# Shaping a nanobody against a Mycobacteriaceae ABM domain-containing protein

Target, an ABM domain-containing protein from Mycobacteriaceae: MPVVVVATFAVKPESVEAVRDICAKSAAQVHQEPGCQLYAVHETDGAFVFIEQWADADALRAHSTAPAVAELFGNLTEHLDGAPDIKMLQPLPAGDPAKGQLRAQ

Starting nanobody binder, numbered sequentially along its chain: QLQLVESGGGLVQAGGSMRLSCAASGSDDDWVSGWHRQAPGKQRELVAAILGESVVSDDSVKGRFTISRDNTKNTVYLQMNSLKVEDTAVYYCARIVSFYGGQIYWGQGTQVTVSS

Predicted complex (target, then binder):
């Protein structure tokens, strides 16, 4: 069963450029991980939002201990303006599969 | 309530070795631990991080510095070998306690000075 993750990181104003680069590098690495179906970085008002879909809980668990996570969070520590907000979501598929899910099966 | 205390810093000659320790108390919560450093006039930067068995380090210290963790002592180490003058900095440990959005804790810092 797919798992969706929405992670929000508020960053210090002076860090936006640095964090943008850190996030881009992280995405390139994470896209190579087994079971990564979506890993898309967004930014708004001094925050970065990761919208992710993983094939199942095992894929997410493997990701949570992967080198890319250690590198991402290790590098982000200097730049964060508060605690990260991470939500783990179950998809609720409805209507048109192309519109009612982030990534259709 | 988690408290991080660094120790092991000091003065060392170039080419020498030193081990830094970061002892945690008040909680066993641990997910990502790291060592950071701030050289005079520079921004603080990541040196190395550890998450489970995964280790990453900055290119400038690869092959010379090793991060490790002793869970029985709730302590993270940085072994620094082949020290160079440019490694002179205040070294800070940090810990992020949960994948699901935990708090970030910082130690007070320990000075490492490498003389030529």
């Amino acid at each position: 069963m797919p798992v969706v993750v929405v992670a929000t990181f508020a960053v210090k104003p002076e860090s936006v450029e640095a964090v943008r680069d850190i996030c881009a590098k992280s995405a390139a690495q994470v896209h190579q991980e087994p079971g990564c179906q979506l890993y898309a970085v967004h930014e708004t008002d001094g925050a970065f939002v990761f919208i992710e879909q993983w094939a199942d809980a095992d894929a997410l668990r493997a990701h949570s201990t992967a080198p890319a996570v250690a590198e991402l969070f290790g590098n982000l520590t200097e730049h964060l303006d508060g605690a990260p907000d991470i939500k783990m979501l179950q998809p609720l598929p409805a209507g048109d599969p192309a519109k009612g899910q982030l990534r259709a099966q | 309530q988690l408290q991080l205390v660094e120790s092991g810093g000091g003065l060392v000659q170039a080419g020498g070795s030193m081990r830094l320790s970061c002892a945690a108390s008040g909680s066993d919560d641990d997910w990502v631990s790291g060592w950071h450093r701030q050289a005079p006039g520079k921004q603080r930067e990541l040196v190395a991080a550890i998450l489970g068995e995964s280790v990453v380090s900055d290119d400038s210290v690869k092959g010379r510095f090793t991060i490790s963790r002793d869970n029985t002592k709730n302590t993270v180490y940085l072994q620094m070998n082949s020290l160079k003058v440019e490694d002179t900095a205040v070294y800070y440990c940090a810990r992020i306690v949960s994948f699901y959005g935990g708090q970030i804790y910082w130690g007070q810092g320990t000075q490492v000075t490498v003389s030529s």

All structures and binding effects here were computed, so read them as predictions rather than measurements.

## The end of CDR3

Trial 1 made the binder mutation Ile104Tyr, replacing a CDR3 side chain that rested against target Leu80. Grafting it onto the starting design greatly loosened the predicted grip. No reliable bound arrangement emerged, perhaps because the site had too little room for an aromatic ring.

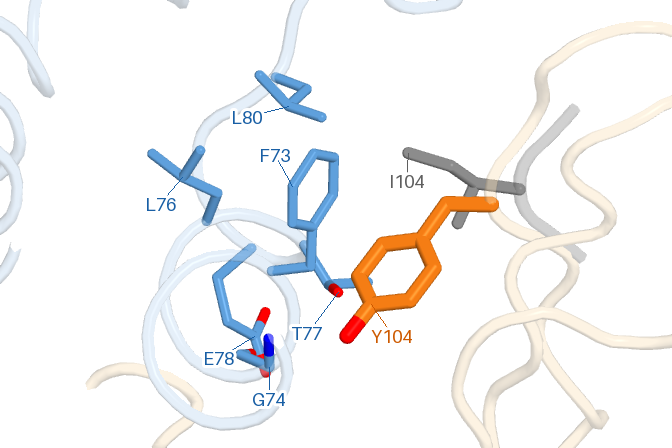
Ile104Tyr overlaid on the earlier pose near target Thr77 and Leu80, with the old side chain gray, the new one orange and target residues blue. Throughout, dashed lines are the polar contacts of just the one model drawn; only those that persist from model to model count as bonds in the text.

Trial 2 shortened the same neighbor of target Leu80 with Ile104Val. Affinity was expected to stay about level, and the starting design was retained. Valine only grazed target Thr77 and Leu80, suggesting that close packing on Leu80 was dispensable.

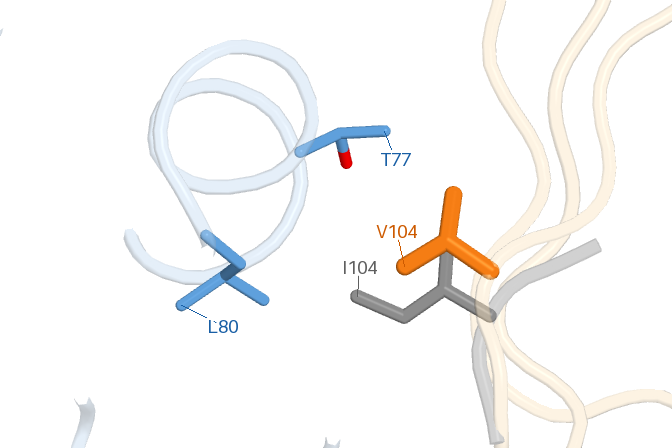
Ile104Val beside target Thr77 and Leu80.

## CDR2 and the surrounding loops

Trial 3 combined Ala49Tyr, Ser54Val and Ile104Asp. In CDR2, Ala49 had brushed target Ala70 and Gly74, while Ser54 hydrogen-bonded to the target's Thr65 backbone and touched its Pro67; binder Ile104 met target Leu80. Predicted binding was judged far worse than at the start. The binder could not be placed with confidence, and added bulk, a lost hydroxyl or charge beside a leucine could each have contributed.

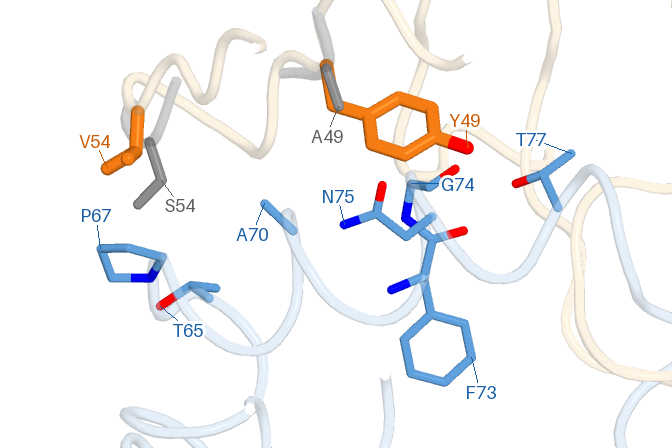
Ser54Val and Ala49Tyr overlaid on the earlier pose near target Thr65, Pro67, Ala70 and Gly74.

Trial 4 introduced Leu51Tyr, where the CDR2 leucine nestled against target Thr65, Val69 and Ala70. With tyrosine in place, the binder was predicted to bind much less well. Its placement became uncertain, possibly because the long, rigid ring crowded this stretch of helix.

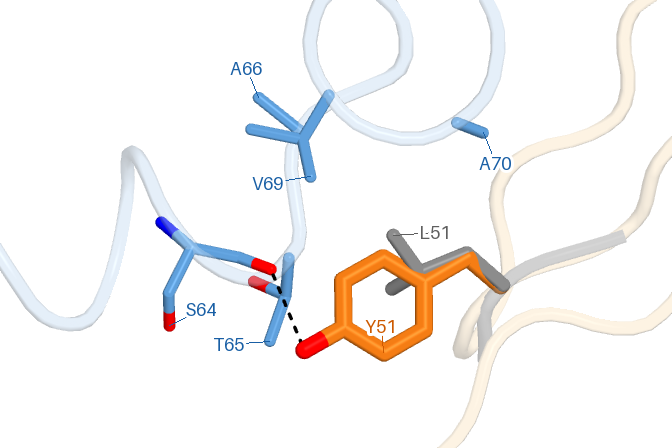
Leu51Tyr beside target Thr65, Val69 and Ala70.

Trial 5 joined Trp31Gly, Leu51Gly and Tyr100Thr. CDR1's Trp31 had hydrogen-bonded to the target's Ser64 backbone and covered its Val69 and Phe73. Binder Leu51 had met target Thr65, Val69 and Ala70, and CDR3's Tyr100 lay against target Met88. Together the mutations sharply weakened the modeled grip. No convincing complex remained, probably because so much nonpolar surface disappeared at once.

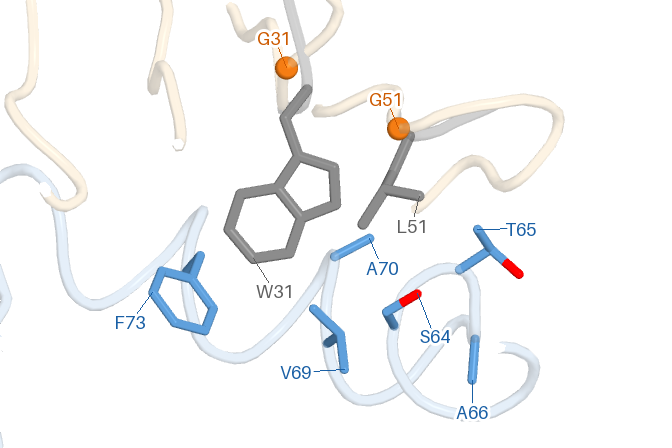
Leu51Gly and Trp31Gly overlaid on the earlier pose near target Ser64, Val69 and Phe73.

Trial 6 made Leu51Val, trimming the side chain that touched target Thr65, Val69 and Ala70. Predicted affinity increased, making this the best design so far. Valine kept target Thr65 and Ala70 but gave up Val69, while binder Val32 gained contact with target Phe73. A compact hydrophobic residue may have let the neighboring loop settle closer.

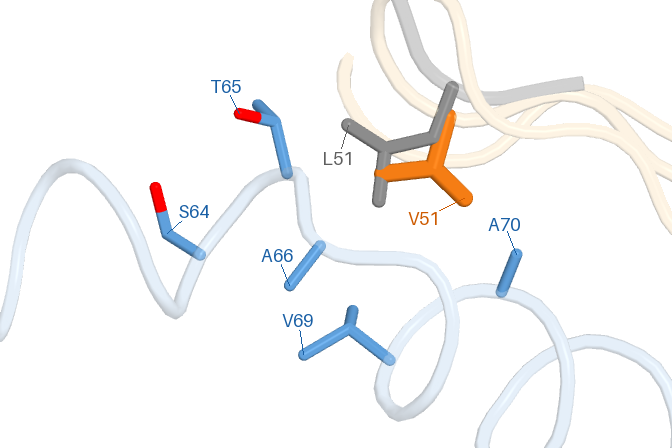
Leu51Val beside target Thr65, Val69 and Ala70.

## Around target Phe73

Trial 7 added Val32Tyr at the CDR1 position that now touched target Phe73. Against the best design so far, its computed binding was judged better, and it was carried forward with Leu51Val. Tyrosine reached both target Phe73 and Gly74; binder Ile104 gained target Thr77, while binder Leu46 lost target Asn75. Glycine leaves a helix surface exposed, and the broad ring plausibly covered that space.

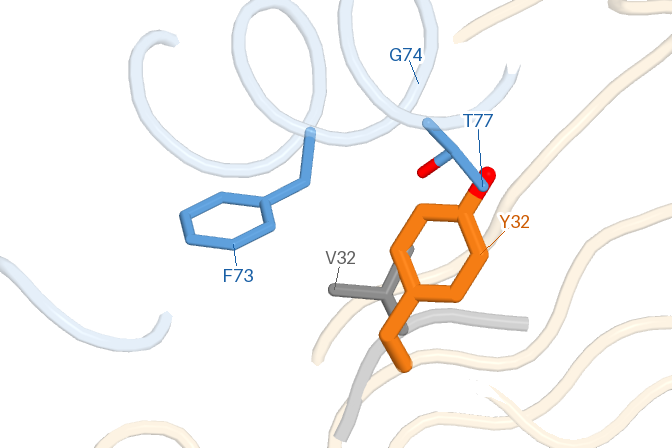
Val32Tyr beside target Phe73, Gly74 and Thr77.

Trial 8 made Gly102Pro in CDR3, where glycine had skimmed target Ala83 and Pro84. With proline in place, the binder was predicted to bind about equally, so the mutation was set aside. Proline lay against target Phe73, Pro84 and Ile86, but binder Phe99 lost target Leu60. The gain and loss may have cancelled.

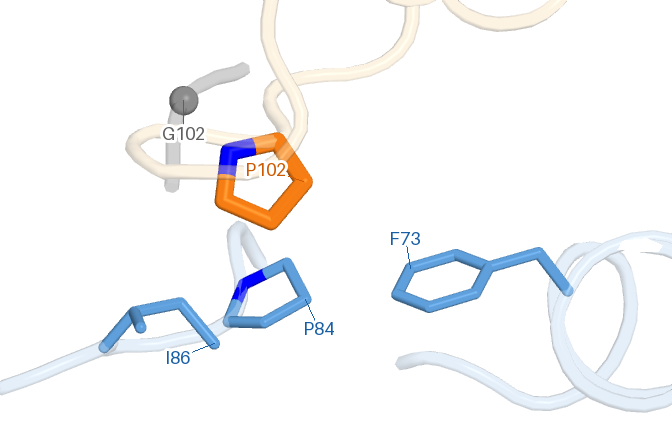
Gly102Pro beside target Phe73, Pro84 and Ile86.

Trial 9 used Trp31Tyr to replace the ring that bonded to the target's Ser64 backbone and covered its Val69 and Phe73. Grafting it onto the best design so far loosened the predicted grip. Tyrosine preserved the hydrogen bond and touched target Ser64 and Phe73, but no longer Val69. Amid other shifts, binder His36 lost target Thr77. Tryptophan's larger surface apparently supplied something the hydrogen bond alone could not.

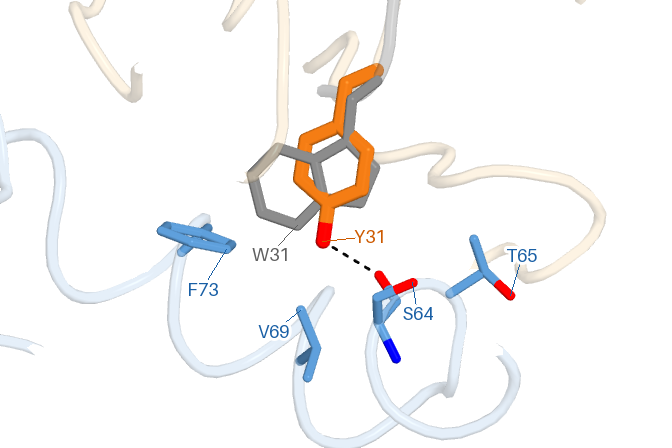
Trp31Tyr beside target Ser64, Val69 and Phe73.

## Near target Thr65 and Pro84

Trial 10 combined Asp28Thr, Gly52Asp and Gly102Pro. CDR1's Asp28 had no lasting target contact, CDR2's Gly52 grazed target Thr65, and CDR3's Gly102 skimmed target Ala83 and Pro84. Affinity was expected to fall steeply. No dependable pose remained to explain why. Proline alone had been tolerated, which implicated the other mutations or the combination.

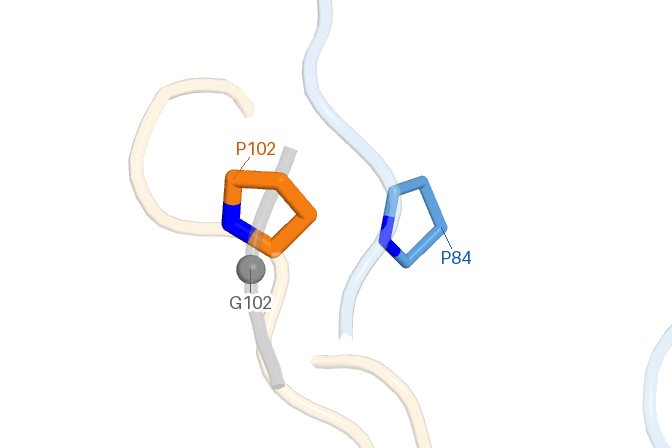
Gly102Pro overlaid on the earlier pose near target Pro84.

Trial 11 made Ser54Ile, replacing the CDR2 serine that hydrogen-bonded to the target's Thr65 backbone. Compared with the best design so far, modeled binding was judged far worse. The variant found no clear docking position. Isoleucine has no hydroxyl, so it may have left a backbone group without a partner.

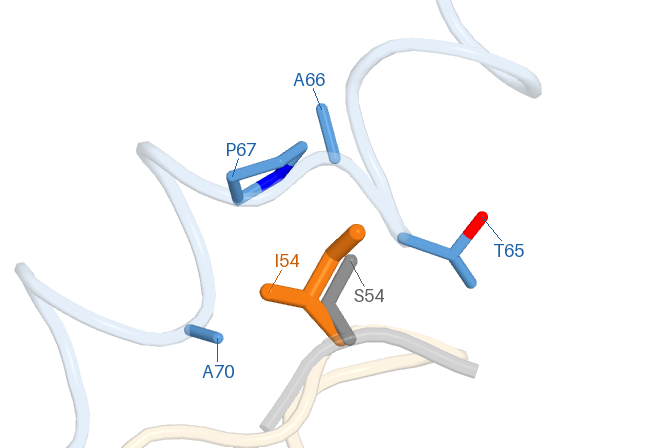
Ser54Ile overlaid on the earlier pose near target Thr65 and Pro67.

Trial 12 replaced the same partner of target Thr65 through Ser54Phe. With phenylalanine in place, the binder was predicted to bind far more weakly. Again its position was unresolved. Both replacements were larger and nonpolar, so the site may have needed serine's small size, its hydrogen bond, or both.

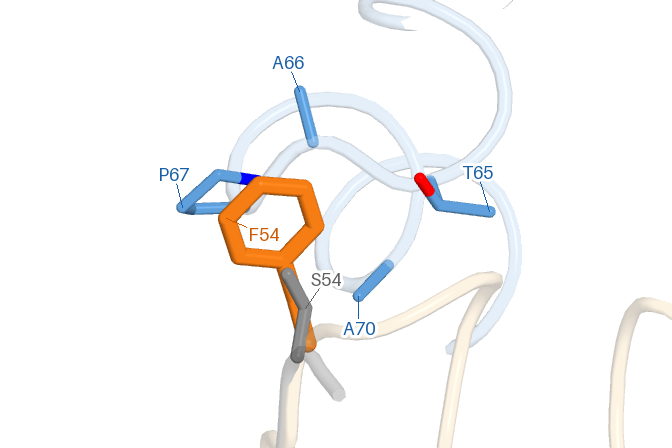
Ser54Phe overlaid on the earlier pose near target Thr65, Pro67 and Ala70.

## CDR3 between the target's helices and strands

Trial 13 brought together Asp28Thr, Ser98Asp and Phe99Tyr. Binder Asp28 and Ser98 had no persistent contacts, whereas Phe99 leaned on target Leu60 and Ser64. Adding the set greatly loosened the computed grip. Tyr99 retained only target Ser64, the other new residues stayed unengaged, and binder His36 lost target Thr77. Reduced packing may have contributed, but no single mutation could be blamed.

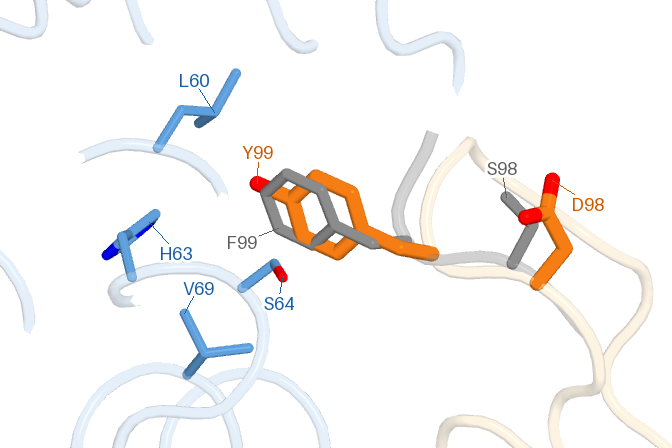
Phe99Tyr and Ser98Asp with target Leu60, His63, Ser64 and Val69.

Trial 14 combined Asp30Ser, Gly52Asp and Phe99Tyr. CDR1's Asp30 had no stable target partner, binder Gly52 brushed target Thr65, and binder Phe99 met target Leu60 and Ser64. Predicted affinity decreased. Ser30 remained unengaged, Asp52 pressed on target Thr65, and Tyr99 touched target Ser64, Val69, Phe73 and Ile86. Framework His36 traded its packing on target Thr77 and Glu78 for Gly74, so local gains may have come with a costly shift elsewhere.

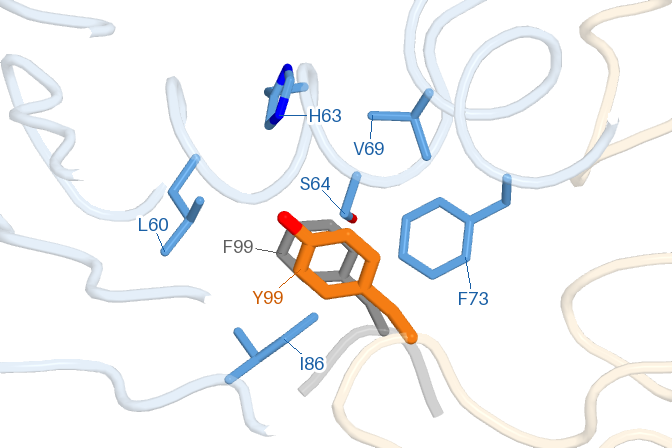
Phe99Tyr with target Ser64, Val69, Phe73 and Ile86.

Trial 15 grouped Gly52Asp, Ser98Asp and Phe99Tyr, changing the glycine near target Thr65, an unengaged serine and the ring against target Leu60 and Ser64. Its computed binding was judged worse than that of the best design so far. Asp52 contacted target Thr65, Asp98 found no steady partner, and Tyr99 met target Ser64, Phe73 and Ile86 but not Leu60. These contacts did not clearly explain the decline, though two added negative charges without salt bridges might have carried a cost.

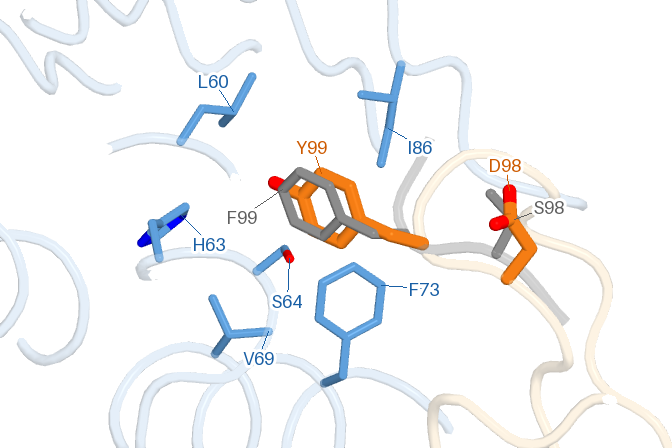
Phe99Tyr and Ser98Asp with target Ser64, Phe73 and Ile86.

Trial 16 made Tyr100Asp, replacing the ring that lay on target Met88. With aspartate in place, the binder was expected to bind less well. Asp100 still touched that methionine; binder Ser54 gained target Pro67, and binder His36 lost target Thr77. A small carboxylate was probably a poorer match than an aromatic face for methionine's nonpolar, sulfur-bearing chain.

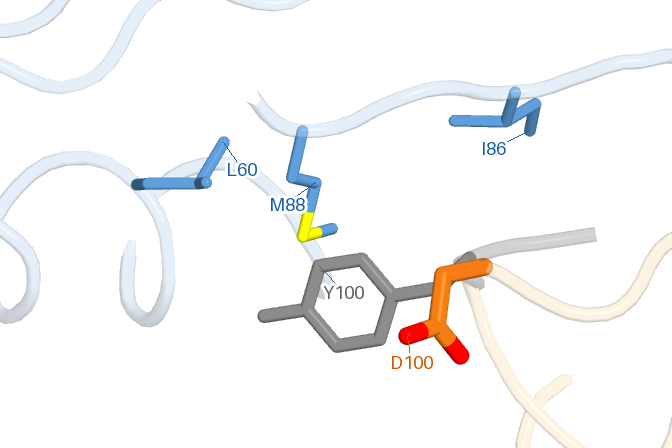
Tyr100Asp with target Leu60, Ile86 and Met88.

Trial 17 introduced Gly102Lys where glycine lightly met target Ala83 and Pro84. Grafting it onto the best design so far severely weakened the predicted grip. Lysine merely brushed the same pair, while binder His36 lost target Thr77 and binder Phe99 lost target Leu60. The long, charged chain may have disturbed the fit without adding useful packing.

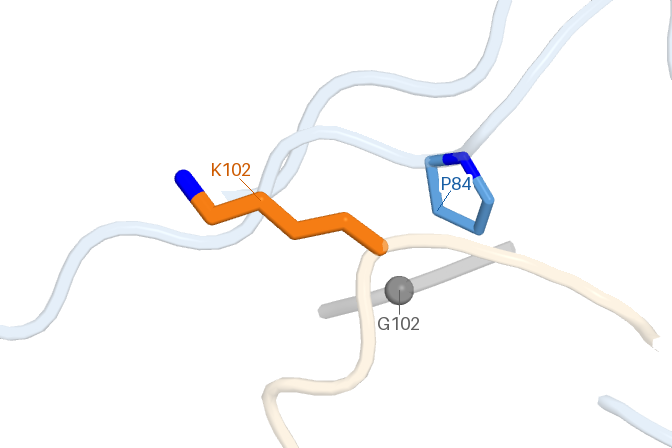
Gly102Lys beside target Pro84.

Trial 18 made Phe99Arg at the ring resting on target Leu60 and Ser64. Modeled affinity dropped sharply. No trustworthy complex emerged, plausibly because arginine brought a charge that prefers water into a largely nonpolar site.

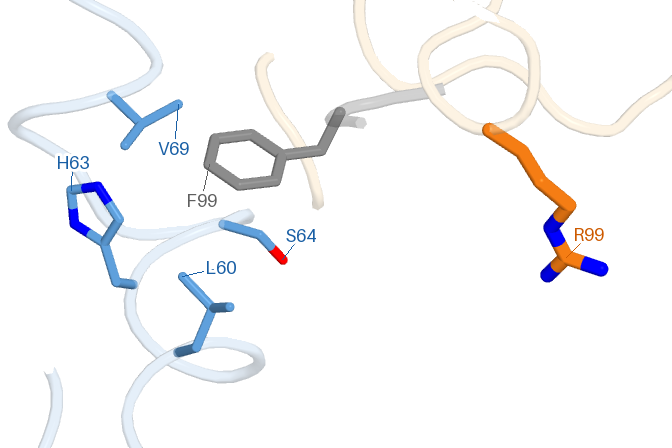
Phe99Arg overlaid on the earlier pose near target Leu60, His63, Ser64 and Val69.

Trial 19 combined Phe99Tyr, Gly101Asn and Gly102Pro. Binder Phe99 had rested on target Leu60 and Ser64, Gly101 had grazed target Pro84 and Ile86, and Gly102 had skimmed target Ala83 and Pro84. Predicted binding was judged better than that of the best design so far, and all three mutations were kept. Tyr99 contacted target Ser64 and Val69, Asn101 had no lasting contact, and Pro102 fitted against target Phe73, Pro84 and Ile86. Replacing two flexible glycines may have steadied the loop in a suitable shape. Proline alone had made little difference and the other two were never tested singly, so the credit belonged to the set.

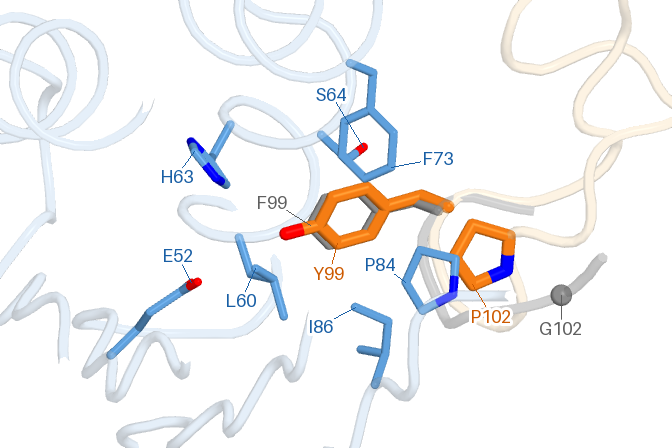
Phe99Tyr and Gly102Pro with target Ser64, Phe73, Pro84 and Ile86.

## The whole interface

The overall best design carried Val32Tyr, Leu51Val, Phe99Tyr, Gly101Asn and Gly102Pro. It was predicted to bind far better than the start, with a confidently modeled interface.

Final binder sequence: QLQLVESGGGLVQAGGSMRLSCAASGSDDDWYSGWHRQAPGKQRELVAAIVGESVVSDDSVKGRFTISRDNTKNTVYLQMNSLKVEDTAVYYCARIVSYYNPQIYWGQGTQVTVSS

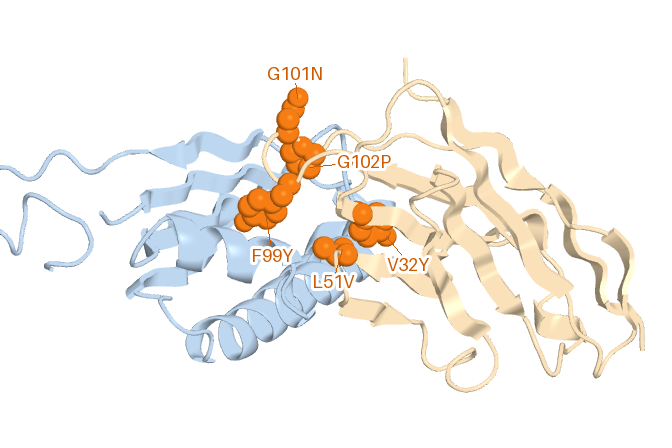
The final complex, with the target pale blue, the binder pale orange and side chains that differ from the start as orange spheres.

The predictions favored a binder that surrounded target Phe73 with nonpolar surface, supplied by Trp31, Tyr32, Ile96 and Pro102. Tryptophan was preferred to tyrosine at binder position 31, and tyrosine to valine at 32. In CDR2, they favored compact, hydrophobic Val51 and small Ser54, hydrogen-bonded to the target's Thr65 backbone.

In CDR3, the preferred arrangement had aromatic Tyr100 on target Met88, isoleucine or valine at 104, and Tyr99, Asn101 and Pro102 taken together. Framework His36 and Arg44 held target Glu78 through a hydrogen bond and a salt bridge, while binder Leu46, Val56 and Trp106 lined the same helix. These five positions and Ile96 were never varied, so their preferences remained open.

The predictions argued against tyrosine at binder positions 51 and 104, larger nonpolar residues at 54, and stripping several packing side chains at once. They also disfavored the charges tested singly in CDR3: arginine at 99, aspartate at 100 and lysine at 102.